# Side-chain review of a minibinder for Agaricus bisporus gamma-glutamylcyclotransferase

The target is gamma-glutamylcyclotransferase from the mushroom Agaricus bisporus, or possibly one domain of it.

Target sequence: MMFHHRQVYMGYGSNLMRRQMNTHAPDNQFIGLAFIEGWKWIISRRGYANVIPSPGDVVYGLVYTVSSSDEANLDAFEGVPNMYSKFYLNITMGTQEKPGTRHRSLLYIDVNSKVPAPAPQEYIDRINEGIEDCRKAGMPESYIEEYLRVFIPPPADA

The site lies mostly on strands, where target Trp39, Phe87, Tyr88 and Leu89 offer nonpolar surface and Arg102 and Arg104 supply positive charge. Target loops contribute Gly38, Pro55, Pro81, Val111 and Asn112.

Starting binder, 65 residues: MSEKEKELREFLKLLILAAKVNDEPPFTEEEFLKSAEGFAKNVGLTEEEVYEIFLKVAKEEGFRV

Computed backbone of the complex, before any changes:
Amino acid sequence: MMFHHRQVYMGYGSNLMRRQMNTHAPDNQFIGLAFIEGWKWIISRRGYANVIPSPGDVVYGLVYTVSSSDEANLDAFEGVPNMYSKFYLNITMGTQEKPGTRHRSLLYIDVNSKVPAPAPQEYIDRINEGIEDCRKAGMPESYIEEYLRVFIPPPADA
Amino acid sequence: MSEKEKELREFLKLLILAAKVNDEPPFTEEEFLKSAEGFAKNVGLTEEEVYEIFLKVAKEEGFRV
């Protein structure tokens, strides 16, 4: 029997929207919510989500296993290596209040984009859809309000 | 030191400070070298040279890698 290599991947940007994740990485298997301490979520001047090192802060995301072909698709989507770089970091499943197991996970990080900026409306809409998927996975409302809502206003008339 | 190299050093310093929260290095040497292509290209260094800078920054910050 041939083994497929499966990579653990944490998405924190538009791949929080699981229907987009299913398009980019059709072989993905959803695992759950995780966090990484010492990092901070921003929208960068590129107009997309990024994470920057920031002691005392936290980033939440959704975790998947992905196939080798999925990872190649994600690399292309993230513009590796010129736009985003691949990092392999320890994440903790669950929430800071109820932490679970730790795993080594792939994250895509743009090391050159640390200045916060407004998001374009199309991206705001995608992140808001992703936030609903995150709530289903147990993402704390306090995280959404403290970190995401700085950049991502709630949907109009909500 | 170029402005780009200064920015790289600041990023690496912040990465080390964040790693202290977890009491572990952010990545292995092998993982760093795989990730460093963009960093290295941006500052005109090899991936190994960027890793040596990372080790020097870690030592300056009192963090064992």

The binder meets this site with two helices and the loop between them. All structures and binding outcomes here are inferred by computation, and none has been observed in an experiment.

## Round 1: p.Phe39Met

Introducing p.Phe39Met into the binder raises its predicted affinity for the target. On helix 2, Phe39 rests against target Phe87 and Val111, whereas methionine keeps only Val111. Elsewhere, the backbone of binder Asn22 gains a hydrogen bond to target Arg102, and binder Phe27 and Lys34 reach target Leu89 and Tyr88, respectively. A flexible side chain may let the binder settle better than a rigid ring does. This variant becomes the working design.

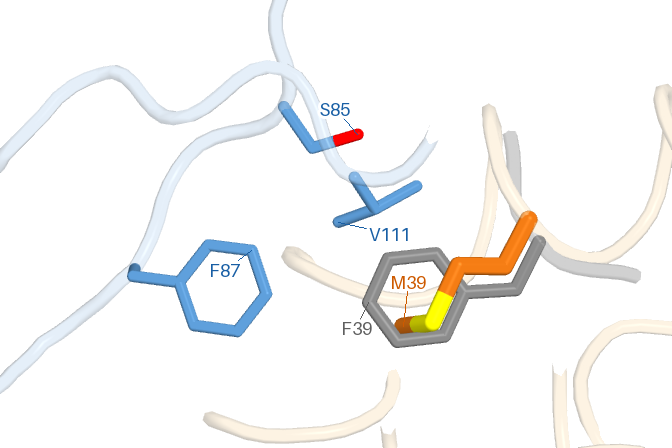
The p.Phe39Met change, with the old side chain in gray, the new one in orange, and target Ser85, Phe87 and Val111 in blue. These views use one predicted model apiece and draw its polar contacts as dashes; some don't hold up in repeat predictions, and the text doesn't count them.

## Round 2: p.Ala18Asp

From what the model says, p.Ala18Asp likely diminishes binding greatly. Ala18, on helix 1, sits against target Gly38 and Trp39, and with aspartate there the binder cannot be placed reliably. This close, largely nonpolar fit probably has no room for a carboxylate, which is costly to remove from water. Alanine stays.

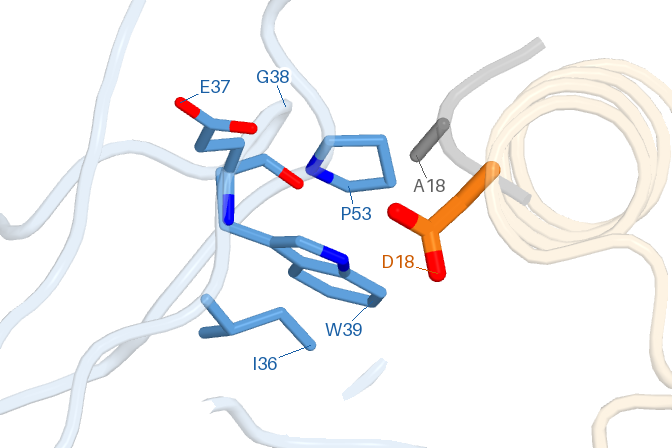
The p.Ala18Asp change beside target Gly38, Trp39 and Pro53.

## Round 3: p.Glu24Asp

For p.Glu24Asp, the predicted binding verdict is strongly favorable. Both acids hydrogen-bond from the binder's loop to the backbone of target Asn90, but the shorter aspartate trades packing against that residue for a salt bridge with target Arg104. Binder Asn22 also gains a bond to the Asn90 backbone, while binder Ala18 meets target Pro53 and binder Val21 meets target Gly38. The shorter reach may draw the loop and helix 1 closer to the site. The change is carried forward.

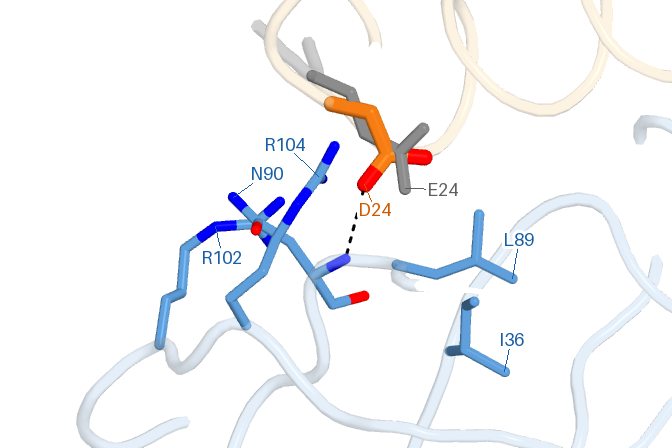
The p.Glu24Asp change with target Asn90, Arg102 and Arg104.

## Round 4: p.Asp23Lys

For the p.Asp23Lys variant, the computed strength of binding grows. This loop residue hydrogen-bonds to target Arg102 through its backbone both before and after, so the contacts do not explain the gain. Lysine joins the working design.

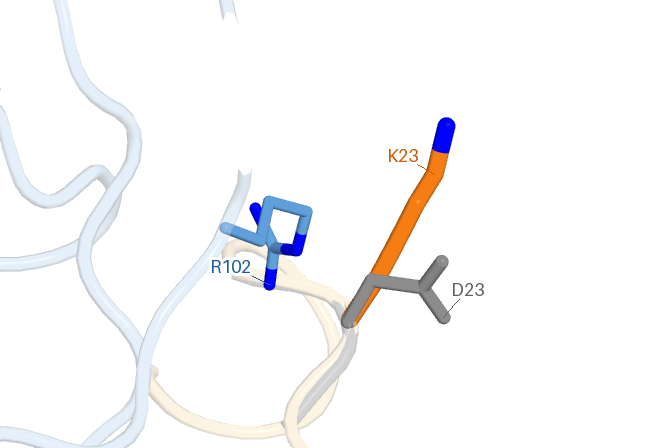
The p.Asp23Lys change next to target Arg102.

## Round 5: p.Val21Ile

Introducing p.Val21Ile keeps the binder's predicted affinity about where it is. Either branched side chain on helix 1 lies against target Glu37, Gly38 and Pro55. Binder Leu17 picks up target Pro55 while binder Ala18 loses target Gly38, apparently an even exchange. The working design retains valine.

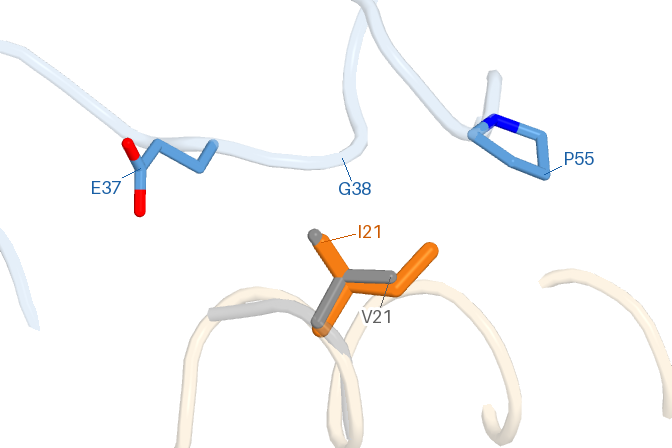
The p.Val21Ile change with target Glu37, Gly38 and Pro55.

## Round 6: p.Val21Arg/p.Phe27Trp

According to the model, p.Val21Arg/p.Phe27Trp likely weakens binding by a wide margin. Arg21 keeps target Glu37 but gives up valine's contacts with Gly38 and Pro55. In the loop, Trp27 only grazes target Leu89 and Arg104, where phenylalanine sits against Leu89. Binder Leu15, Ala18 and Asn22 also lose some packing, despite gains at Leu14 and Asp24. A long, charged residue may suit valine's patch poorly, but neither change can be blamed separately. Both are dropped.

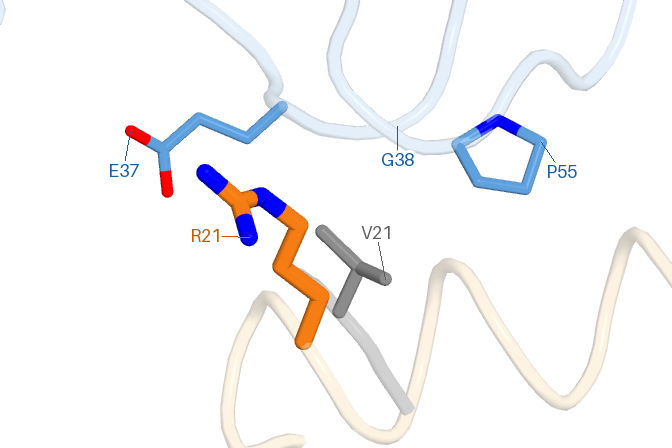
The p.Val21Arg change with target Glu37, Gly38 and Pro55.

## Round 7: p.Phe27Asn

On p.Phe27Asn, the modelled verdict is neutral. The ring's contact with target Leu89 gives way to a hydrogen bond from asparagine to the backbone of target Tyr88, with mixed gains and losses elsewhere. An aromatic ring thus seems dispensable at this loop position. The change is not adopted.

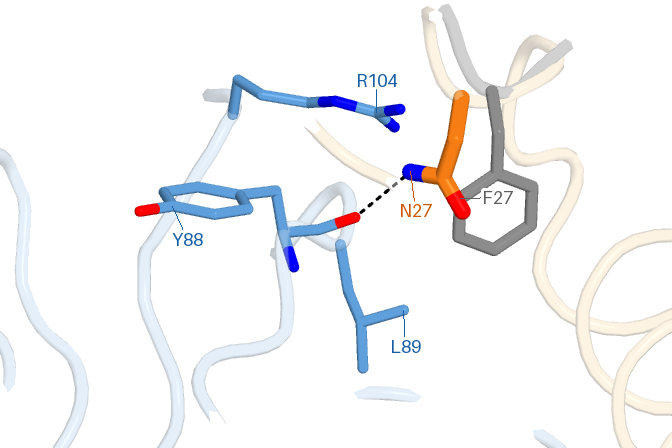
The p.Phe27Asn change near target Tyr88, Leu89 and Arg104.

## Round 8: p.Asn22Ser

With p.Asn22Ser, the expected strength of binding shrinks sharply. At the end of helix 1, Asn22 fits against target Ile36 and Glu37 and hydrogen-bonds to the backbones of Glu37 and Asn90. Serine preserves only the bond from its own backbone to target Arg102, and binder Lys23 and Asp24 lose their hydrogen bonds to the target too. Serine is probably too short to bridge the strands as the amide does. Asparagine stays.

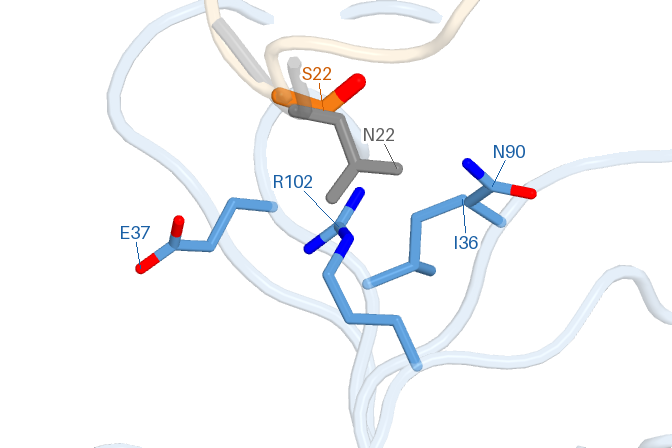
The p.Asn22Ser change among target Ile36, Glu37, Asn90 and Arg102.

## Round 9: p.Glu31Ile

Introducing p.Glu31Ile greatly lowers predicted affinity. Glu31, on helix 2, leans on target Tyr88 and forms a salt bridge with Arg104. Isoleucine contacts target Leu89, Asn90 and Arg104 but cannot pair with the charge. The binder shifts, gaining contacts at its Glu7 and Phe11 and losing some at Leu15, Ala18 and Val21. The new packing apparently cannot replace the acid, and the change is set aside.

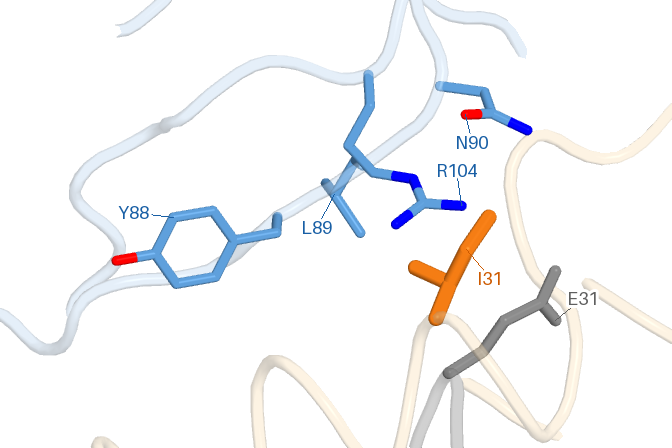
The p.Glu31Ile change with target Tyr88, Leu89, Asn90 and Arg104, the old binder laid onto the new pose.

## Round 10: p.Val21Asn

The model suggests that p.Val21Asn likely diminishes binding. Valine covers target Glu37, Gly38 and Pro55, whereas asparagine finds no lasting partner. Nearby, binder Ala18 loses target Gly38, Trp39 and Pro53. Since isoleucine is tolerated, nonpolar character here seems to help seat helix 1. Valine remains.

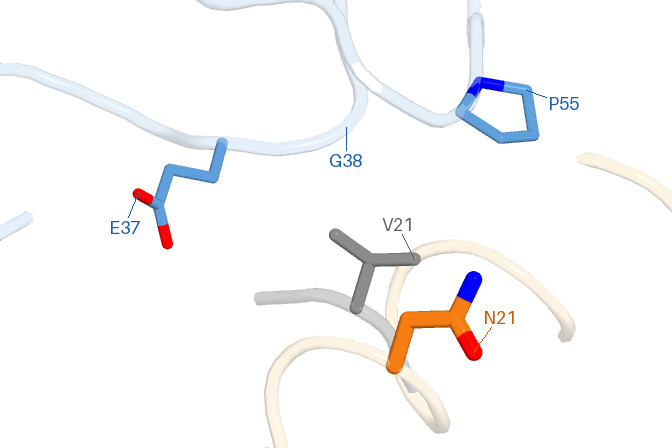
The p.Val21Asn change with target Glu37, Gly38 and Pro55.

## Round 11: p.Leu15Phe/p.Asn22Trp

For p.Leu15Phe/p.Asn22Trp, the computed verdict is strongly unfavorable. On helix 1, Phe15 keeps leucine's contacts with target Trp39 and Phe87 and adds Leu89. Trp22 still bonds to the backbone of target Glu37, but its packing moves from Ile36 and Glu37 to Trp39 and Leu89, and the bonds to Asn90 and Arg102 vanish. Binder Ala18 and Val21 lose contacts as well. The serine result makes position 22 the likelier cause, though p.Leu15Phe is not tested alone. Neither change is kept.

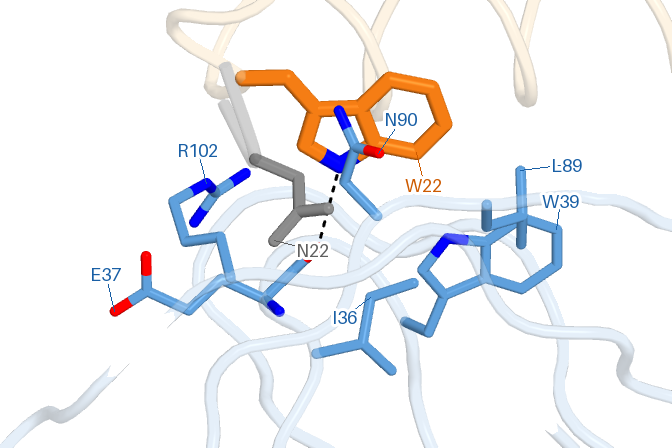
The p.Asn22Trp change among target Glu37, Trp39, Leu89, Asn90 and Arg102.

## Round 12: p.Gly38Gln

For the p.Gly38Gln variant, predicted binding strength falls steeply. The binder's Gly38, on helix 2, only brushes target Pro81 and Ser85. Glutamine reaches target Val80 and the pose moves, costing binder Ala18, Val21 and Asn22 some of their packing. Added bulk may push the binder out of position, so that a change on one helix disturbs the other. Glycine stays.

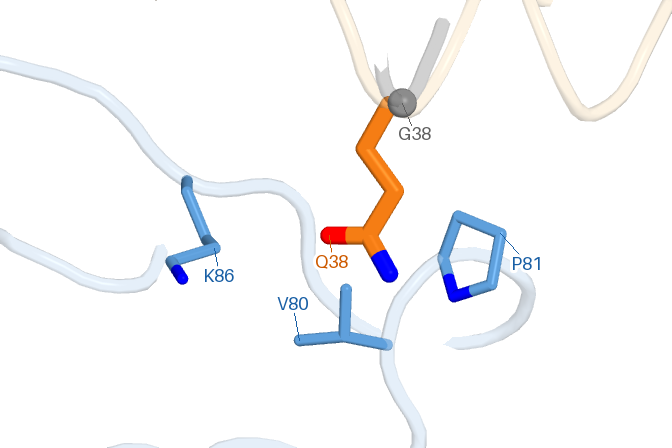
The p.Gly38Gln change with target Val80, Pro81 and Lys86, the old binder superposed on the new pose.

## Round 13: p.Glu31Trp

Putting p.Glu31Trp into the binder lowers its modelled affinity. Tryptophan keeps the contact with target Tyr88, adds a hydrogen bond to its backbone and lies against Arg104. However, that arginine loses its salt bridges with both binder Glu31 and Asp24, which probably outweighs the additions. The working design is unchanged.

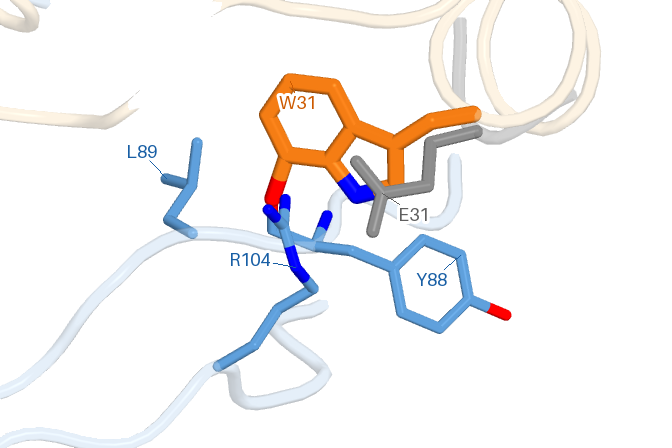
The p.Glu31Trp change beside target Tyr88, Leu89 and Arg104.

## Round 14: p.Glu31Leu

From what the model says, p.Glu31Leu likely reduces binding. Leucine touches target Tyr88, Leu89, Asn90 and Arg104, but the salt bridge is gone, the pose shifts, and binder Leu15 and Ala18 lose contacts. The missing charge is common to all three replacements here and is the simplest explanation, though it does not account for isoleucine's larger penalty. Glutamate is retained.

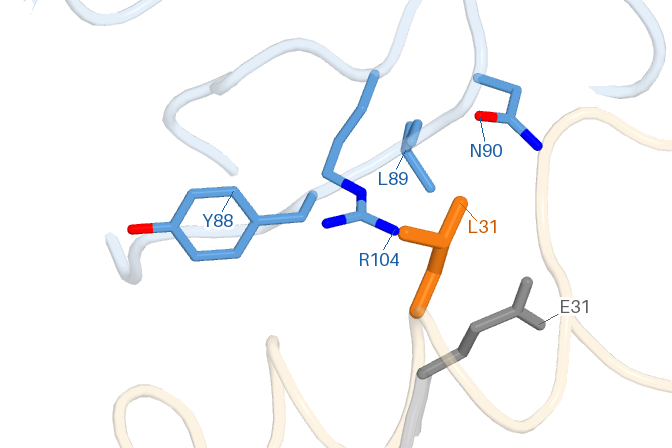
The p.Glu31Leu change with target Tyr88, Leu89, Asn90 and Arg104, the old binder overlaid on the new pose.

## Round 15: p.Phe27Pro/p.Glu37Pro

On p.Phe27Pro/p.Glu37Pro, the predicted binding verdict is favorable. Pro27 gives up phenylalanine's contact with target Leu89 and only skims Arg104, while Pro37 on helix 2 rests on target Pro81 just as glutamate does. The backbone of binder Ser35 gains a hydrogen bond with that of target Lys86, and the backbone of binder Gly38 bonds to target Asn112. Binder Phe11 and Pro25 lose some packing. Proline restricts the backbone and may position helix 2 for these bonds, but the credit cannot be assigned to either change. Both enter the working design.

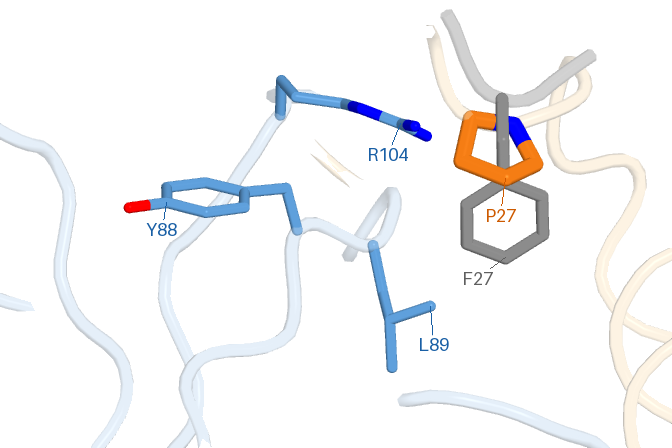
The p.Phe27Pro change near target Tyr88, Leu89 and Arg104.

## Round 16: p.Pro25Glu

For the p.Pro25Glu variant, the computed strength of binding persists. In the loop, Pro25 makes only glancing contact with target Asn90 and Arg104, and glutamate scarcely reaches Arg104. No salt bridge forms, suggesting that an acid needs more than proximity to help. Proline stays.

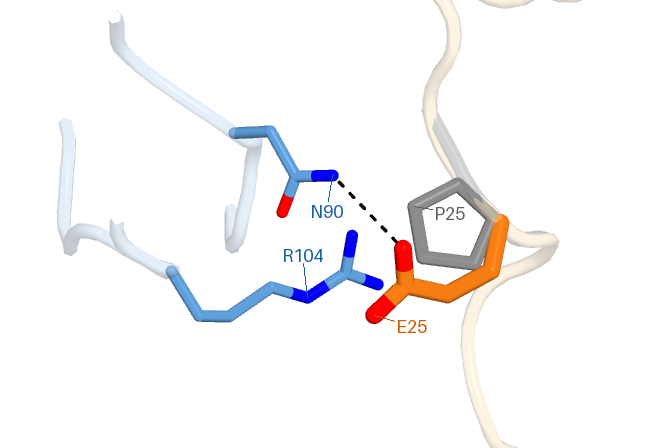
The p.Pro25Glu change near target Asn90 and Arg104.

## The resulting design

The best design is that of round 15, which carries p.Asp23Lys/p.Glu24Asp/p.Phe27Pro/p.Glu37Pro/p.Phe39Met. It is predicted to bind far better than the start, and its interface is modelled with confidence.

Final sequence: MSEKEKELREFLKLLILAAKVNKDPPPTEEEFLKSAPGMAKNVGLTEEEVYEIFLKVAKEEGFRV

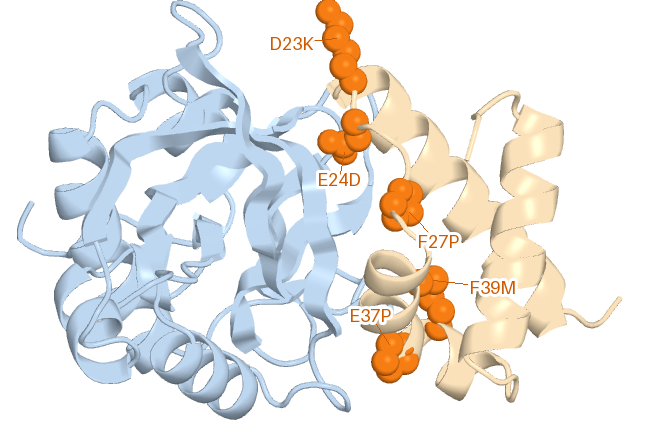
The whole final complex, with the target in pale blue, the binder in pale orange, and side chains that differ from the start as orange spheres.

## What this target wants from a binder

The predictions favor a nonpolar face on helix 1, with binder Phe11, Leu14, Leu15 and Leu17 covering target Trp39, Pro53, Pro55, Phe87 and Val111. Binder position 18 does well with a small alanine, and position 21 with valine or isoleucine.

They also favor precisely placed polar groups. Binder Asn22 links the backbones of target Glu37 and Asn90, while a short acid at binder position 24 and glutamate at 31 pair with target Arg104. On the binder's helix 2, they prefer glycine at 38 and methionine at 39, with Ser35 bonding to the backbone of target Lys86. Binder Lys23 and the paired prolines at 27 and 37 are favored for less certain reasons, and positions 25 and 27 appear to allow some variety.

In the binder, the predictions argue against aspartate at 18, a polar residue at 21, loss of the amide at 22, a hydrophobic residue at 31 and bulk at 38. In these models, extra packing does not repay the loss of a well-placed salt bridge or hydrogen-bond network.